Reshaping a nanobody against a Rhodococcus helical bundle

The target is a three-helix bundle dimerization domain-containing protein from Rhodococcus, possibly one domain of it: MTDNVPITARVPRRPPGEDEMLQIELVVARLVACFPAVASTDIDIAVRTAEKRFADAKIRAFVPLLIERAARRDLGDGFHAPRTERA

The starting nanobody, numbered sequentially along its chain: QVQLVESGGGLVQAGGSLRLSCAASGRTSGIVVMGWFRQAPGKERDIVAAIGRYTGRPYYADSVKGRFTISRDNAKNTVYLQMNSLKPEDTAVYYCNAITYDGGRGVLYDSWGQGTQVTVSS

Predicted structure:
């Protein structure tokens, strides 16, 4: 068994709640690659801001895609994250 | 390639506590999630907990919520699992897992540690 097995072929299945968490991490990873001049902490803030729009969505399967589109739009429009000290 | 080194397993009485550690080394820049799975004899390997690299958000299996806490030290590429109020049914081999994202290929890969035995006696 190699260490680099694609997830879709994995025997242990990932439950929906863990999968949503993973999809959000992938959104941040993709935005970091797309916006190299933006600090990764600011990209995380843009994603968290977009998440609030969909916090109450009943159908969760599309939420990561909607978050990515909203965050990408905000970052493309010169998103201005607060400059205060953030964790 | 990512290498995962686990520590902290052992034998403990029911109600006791253990803390597992897992350090990642190698090509760690692509890691997006780290976590723990466990496998008891005759059972499938099931998720216990996971934590996101960028968001720091944890996920817990229902069976361990309130008893187990996952945390991460990003500077050390290390994940910890604090296991409190242990029960005999927590007895299993615990495996560290890391998910790596290859953005150039658009695919995800798992890396696994060799496992550490946790035995909870009643």
């Amino acid at each position: 068994m190699t260490d680099n097995v694609p997830i879709t072929a994995r025997v242990p299945r990932r439950p929906p709640g863990e999968d949503e968490m993973l999809q959000i991490e992938l959104v941040v990873a993709r935005l970091v690659a797309c916006f190299p001049a933006v600090a990764s902490t600011d990209i995380d803030i843009a994603v968290r801001t977009a998440e609030k729009r969909f916090a109450d969505a009943k159908i969760r399967a599309f939420v990561p895609l909607l978050i990515e589109r909203a965050a990408r739009r905000d970052l493309g429009d010169g998103f201005h994250a607060p400059r205060t000290e953030r964790a | 390639q990512v290498q995962l080194v686990e520590s902290g397993g052992g034998l403990v009485q029911a109600g006791g506590s253990l803390r597992l550690s897992c350090a990642a080394s190698g090509r760690t820049s692509g890691i997006v999630v780290m976590g723990w799975f466990r496998q008891a004899p005759g059972k499938e390997r099931d998720i216990v907990a996971a934590i996101g690299r960028y968001t720091g958000r944890p996920y817990y299996a229902d069976s361990v919520k309130g008893r187990f806490t996952i945390s991460r030290d990003n500077a050390k590429n290390t994940v910890y699992l604090q296991m409190n109020s242990l029960k005999p049914e927590d007895t299993a081999v615990y495996y560290c897992n890391a998910i790596t994202y290859d953005g150039g290929r658009g695919v995800l890969y798992d890396s696994w540690g060799q496992g550490t035995q946790v035995t909870v006696s009643s």

Every structure and outcome here is a prediction, with no measured affinity behind it.

The binder's V33, in CDR1, rests against the target's M21, L22 and E25. Suppose someone swaps in V33I: is that a predicted upgrade for binding? No, more of a wash. Isoleucine keeps M21 and L22 but loses E25, while the binder's Y59 picks up M21. The extra carbon seems only to trade contacts, so the starting sequence remains the working design.

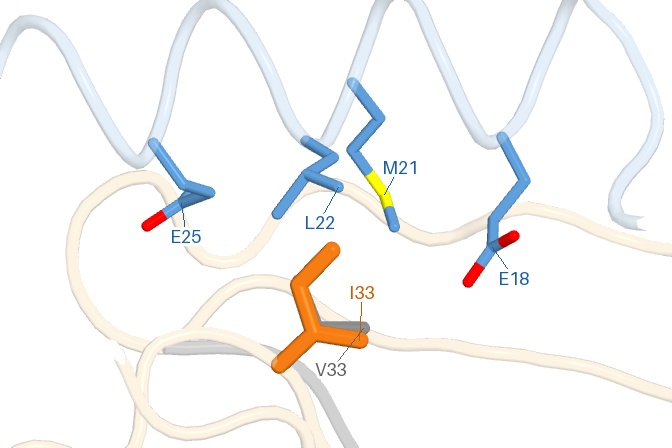
V33I beside target E18, M21, L22 and E25, with the old side chain gray, the new one orange and target residues blue. In every panel, a dashed line is a polar contact in that particular model; some don't hold up in repeat predictions, and the text doesn't count them.

The next trial combines Y54R, R57A and Y109D. In CDR2, Y54 lies against target V28 and A29 and makes a backbone hydrogen bond with E25, while R57 forms a salt bridge with target E51 but sits near the like-charged R48. In CDR3, Y109 touches target N4. Is this variant expected to bind worse? Yes, far worse. It has no reliable placement on the target. Putting a charge against nonpolar V28 and A29 may be costly, though any of the replacements could be responsible.

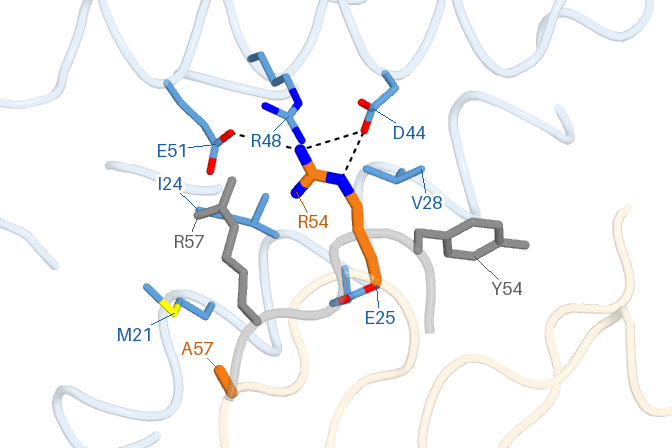
Y54R and R57A with target E25, V28, R48 and E51.

Now take R53A, R57S and Y109P. R53, in CDR2, has a backbone hydrogen bond with target E25, R57 pairs with E51, and Y109 meets N4. Can you tell whether predicted binding gets worse or better? Worse, most likely. A53 only grazes E25, S57 only grazes M21, and P109 has no lasting contact. The binder's L108 also loses its packing against target I7 and L26, so proline may be distorting CDR3.

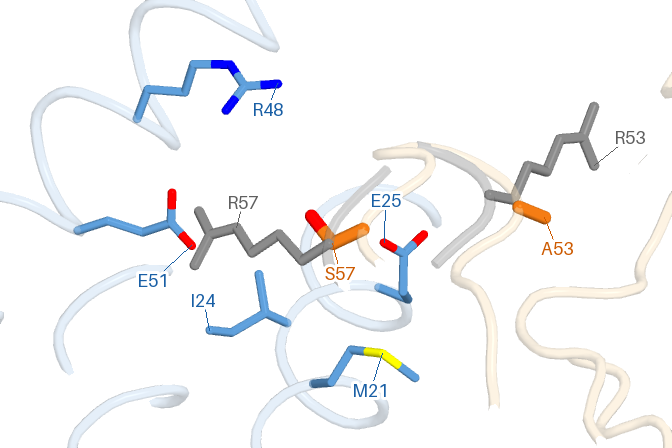
R57S and R53A with target M21, E25, R48 and E51.

R57W again removes the bridge to target E51. With it comes D110V, replacing a CDR3 aspartate that forms salt bridges with target R10 and R14 and a backbone hydrogen bond with V5. Is the modelled result a better binder, a worse one, or equivalent? A worse binder. W57 lies against I24 and E51, and V110 touches only V11. Nonpolar contacts probably fail to repay the lost charge pairs.

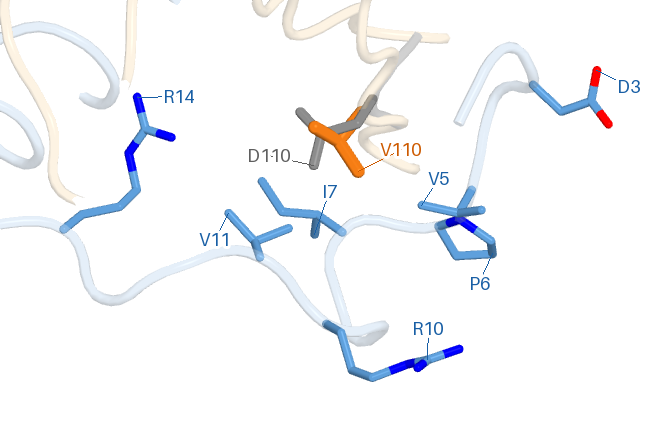
D110V with target V5, R10, V11 and R14.

Consider R53K, R57M and L108F. R53 bonds to target E25, R57 pairs with E51, and L108, in CDR3, touches I7 and L26 and shares a backbone hydrogen bond with I7. Is predicted binding lower or higher afterward? Lower. K53 keeps its bond, M57 merely brushes M21, and F108 extends to A29 and R30. Elsewhere, binder V33 loses M21 and T55 loses its bond to R48. The larger ring may gain ground by shifting its neighbors, but it is not tested alone.

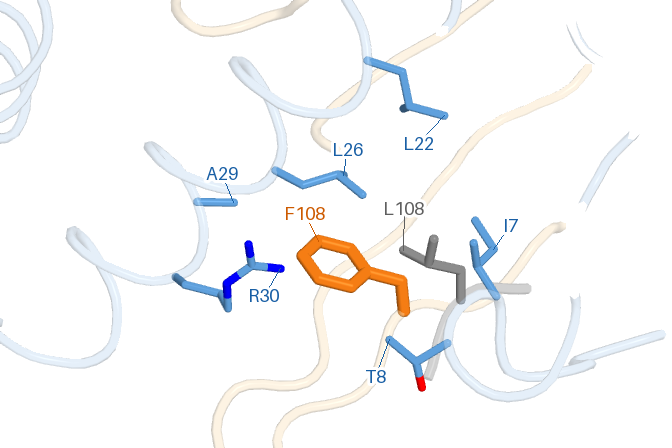
L108F with target I7, L26, A29 and R30.

The binder's T55, in CDR2, makes backbone hydrogen bonds with target E25 and R48, plus another hydrogen bond to E25. Would T55L make the binder better in the prediction? Probably, yes. Leucine gives up the extra bond, keeps the backbone ones, and nestles among E25, V28, D44 and R48. It seems to fill a recess lined by valine and the carbon stems of charged residues. T55L enters the working design.

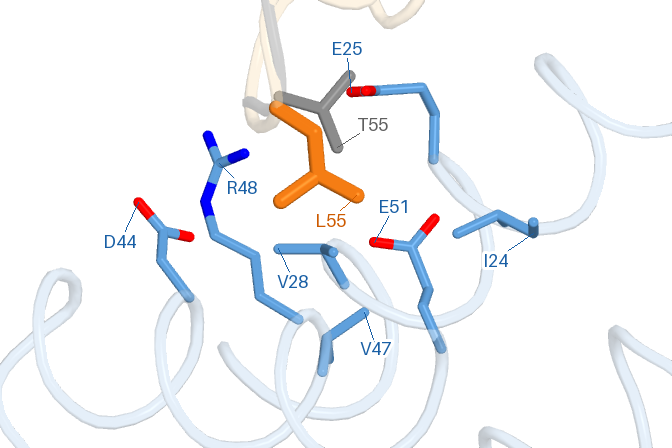
T55L with target E25, V28, D44 and R48.

Suppose someone restores threonine with L55T, taking leucine out of that recess, and adds L108T where leucine touches target L26. Is that a predicted upgrade? No, about even, and the working design stands. T55 regains its extra bond to E25 but loses V28 and D44, and T108 still touches L26. The contacts do not explain the tie; perhaps T108 offsets the loss of leucine at 55.

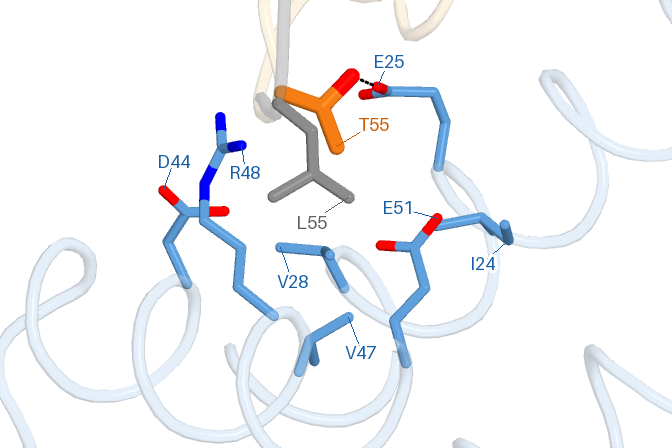
L55T with target E25, V28, D44 and R48.

L55S also replaces the leucine beside target V28, and its partner I99F replaces a CDR3 residue touching target R14 and L22. Is this pair expected to bind worse? Yes, much worse. The model finds no convincing way to seat the binder. Serine may leave the recess empty, phenylalanine may crowd L22, or both.

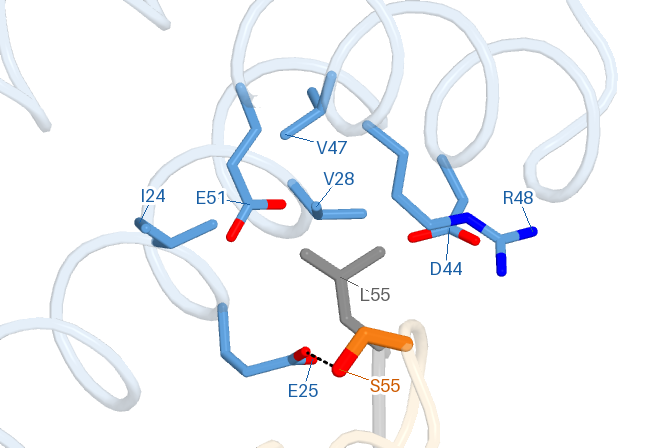
L55S with target E25, V28, D44 and R48.

Next come A50F and L55W. A50, in CDR2, just brushes target E18 and M21, and L55 occupies its recess. Does predicted binding get worse or better? Far worse, most likely. Again no dependable complex emerges. Both replacements add a large ring, and one site or both may lack the room.

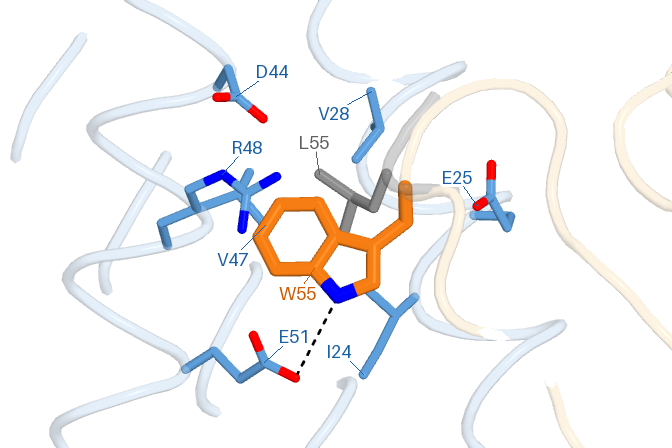
L55W with target E25, V28, D44 and R48.

Evaluate I51Y with Y59P, both in CDR2. I51 has only a glancing contact with target M21, whereas Y59 covers P15, G17 and E18. Better, worse or equivalent in the model? Worse, by a wide margin. Y51 makes no consistent contact, and P59 touches E18 and M21 but loses P15 and G17. Proline probably cannot replace the ring's broad surface, and either change could disturb the binder's own structure.

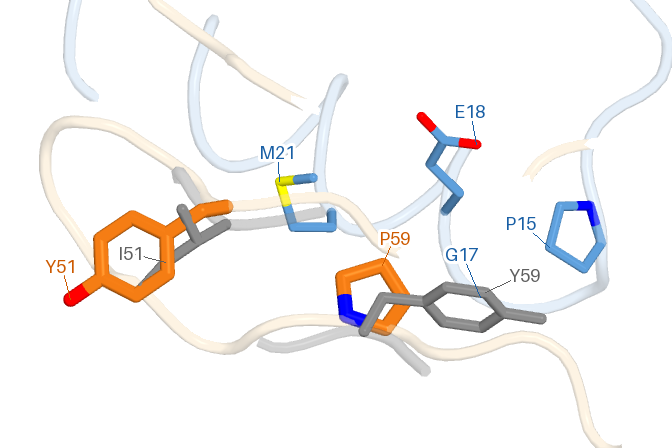
Y59P and I51Y with target P15, G17, E18 and M21.

The binder's V33 now touches target M21 and L22, and I99 touches R14 and L22. Is computed binding lower or higher after V33M and I99V? Higher. M33 keeps the same partners, V99 keeps only L22, and binder Y59 gains M21. Flexible methionine beside a smaller neighbor may fit around L22 more comfortably, although the contacts alone do not show why. Both replacements join the working design.

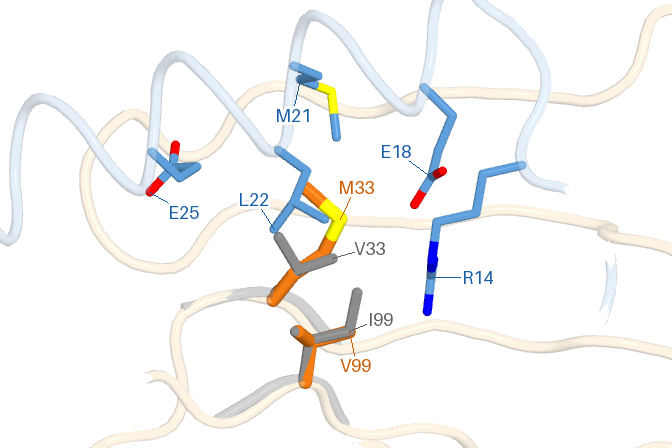
V33M and I99V with target R14, M21 and L22.

Would R57S, P58T and L108I improve predicted binding? R57 still sits between target E51 and R48, P58 skims M21, and L108 touches I7 and L26. The answer is probably yes. S57 settles against M21, T58 still skims it, and I108 keeps L26 alone. Relief of repulsion from R48 or a more relaxed backbone could help, but no single change can take the credit. All three are carried forward.

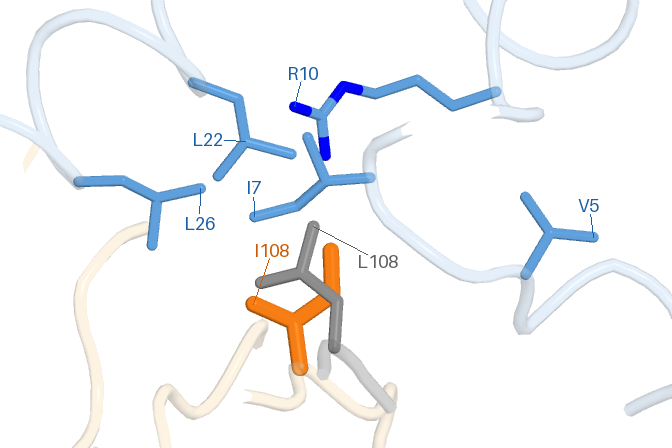
L108I with target I7, L22 and L26.

Suppose someone tries M33V, R53S and L55T. M33 at this point touches target E18, M21 and L22, R53 bonds to E25, and L55 fills its recess. Is that a predicted upgrade? No, a downgrade. V33 trades E18 for E25, S53 keeps the backbone bond, and T55 holds only E25. Undoing parts of two earlier gains plausibly explains it, though S53 may contribute.

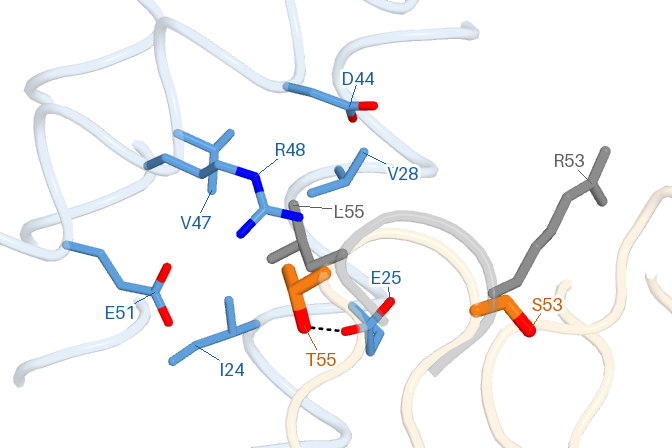
L55T and R53S with target E25, V28, D44 and R48.

Now take M33L, A50G and Y59N. All three old residues touch target E18; M33 also meets M21 and L22, and Y59 meets P15, G17 and M21. Is the variant expected to bind worse? Yes, worse. L33 loses M21, G50 is left with faint contacts, and N59 loses P15 and G17. Thinner coverage at this end of the target helix is the likely cost.

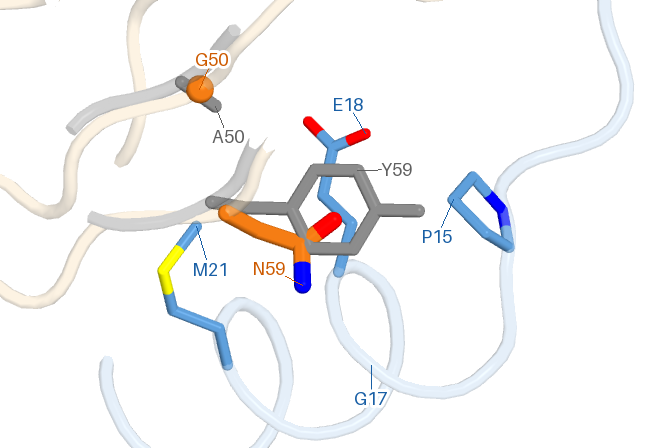
Y59N and A50G with target P15, G17, E18 and M21.

S57 rests against target M21, and I108 against L26. Can you tell whether S57R with I108V makes predicted binding worse or better? Most likely neither, so the working design is unchanged. Both contacts survive, and R57 recovers the E51 salt bridge along with its closeness to R48. Attraction and repulsion may roughly cancel, which cautions against crediting serine for the earlier gain.

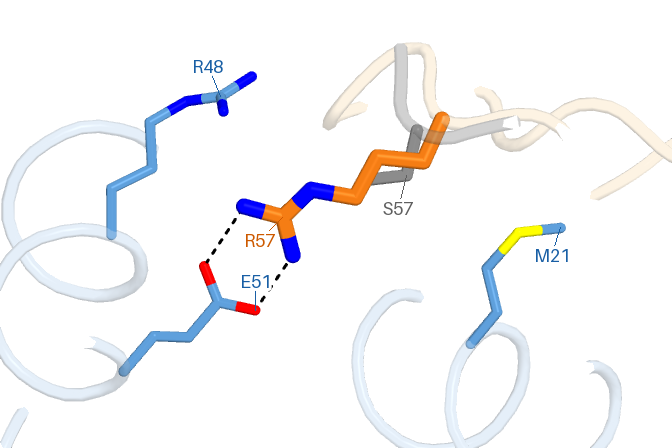
S57R with target M21, R48 and E51.

Evaluate Y59F with I108F, where Y59 spans target P15, G17, E18 and M21, and I108 touches L26. Is the computed binder better, worse or equivalent? Much worse. Yet F59 keeps every partner and F108 adds L22, so the contacts do not explain the drop. The missing hydroxyl may matter, or the ring at 108, which also appeared in an earlier setback.

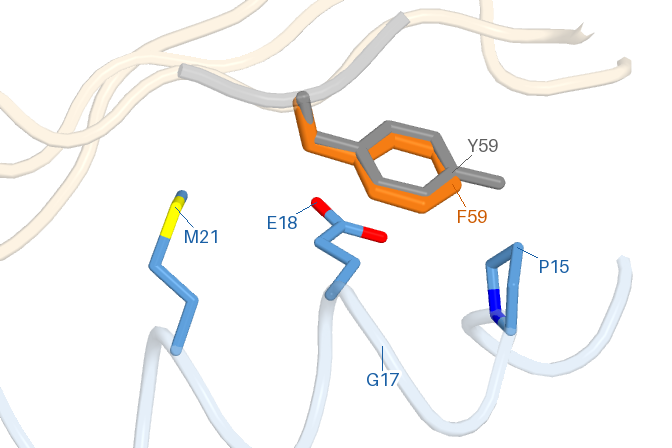
Y59F with target P15, G17, E18 and M21.

The best design overall carries V33M, T55L, R57S, P58T, I99V and L108I. It is predicted to bind far better than the start, with a confidently modelled interface: QVQLVESGGGLVQAGGSLRLSCAASGRTSGIVMMGWFRQAPGKERDIVAAIGRYLGSTYYADSVKGRFTISRDNAKNTVYLQMNSLKPEDTAVYYCNAVTYDGGRGVIYDSWGQGTQVTVSS

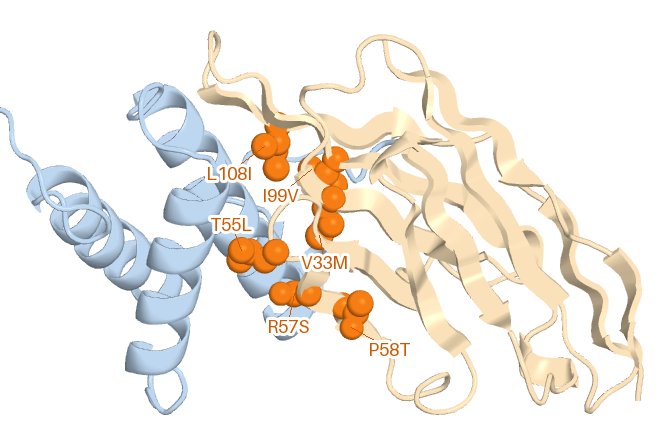
The final complex, with the target pale blue, the binder pale orange and side chains that differ from the start as orange spheres.

What, then, does this target want? The predictions favor close, moderately sized nonpolar contacts along its helix from G17 to R30. Binder positions 53 to 55 hold target E25 through backbone hydrogen bonds, with Y54 over V28 and A29. Leucine at 55, reaching V28, D44 and R48, is the only gain shown in isolation. Methionine at 33 with valine at 99 suits target L22, while V32, Y101 and a compact residue at 108 cover L26. The models also favor keeping tyrosine at 59 over target P15 and G17, and aspartate at 110 opposite R14. Position 57 appears to accept serine or arginine.

The predictions disfavor designs with new rings at 50, 51, 55, 99 or 108, proline at 59 or 109, or arginine at 54. Each was tried alongside other replacements, so these warnings apply most firmly to the combinations.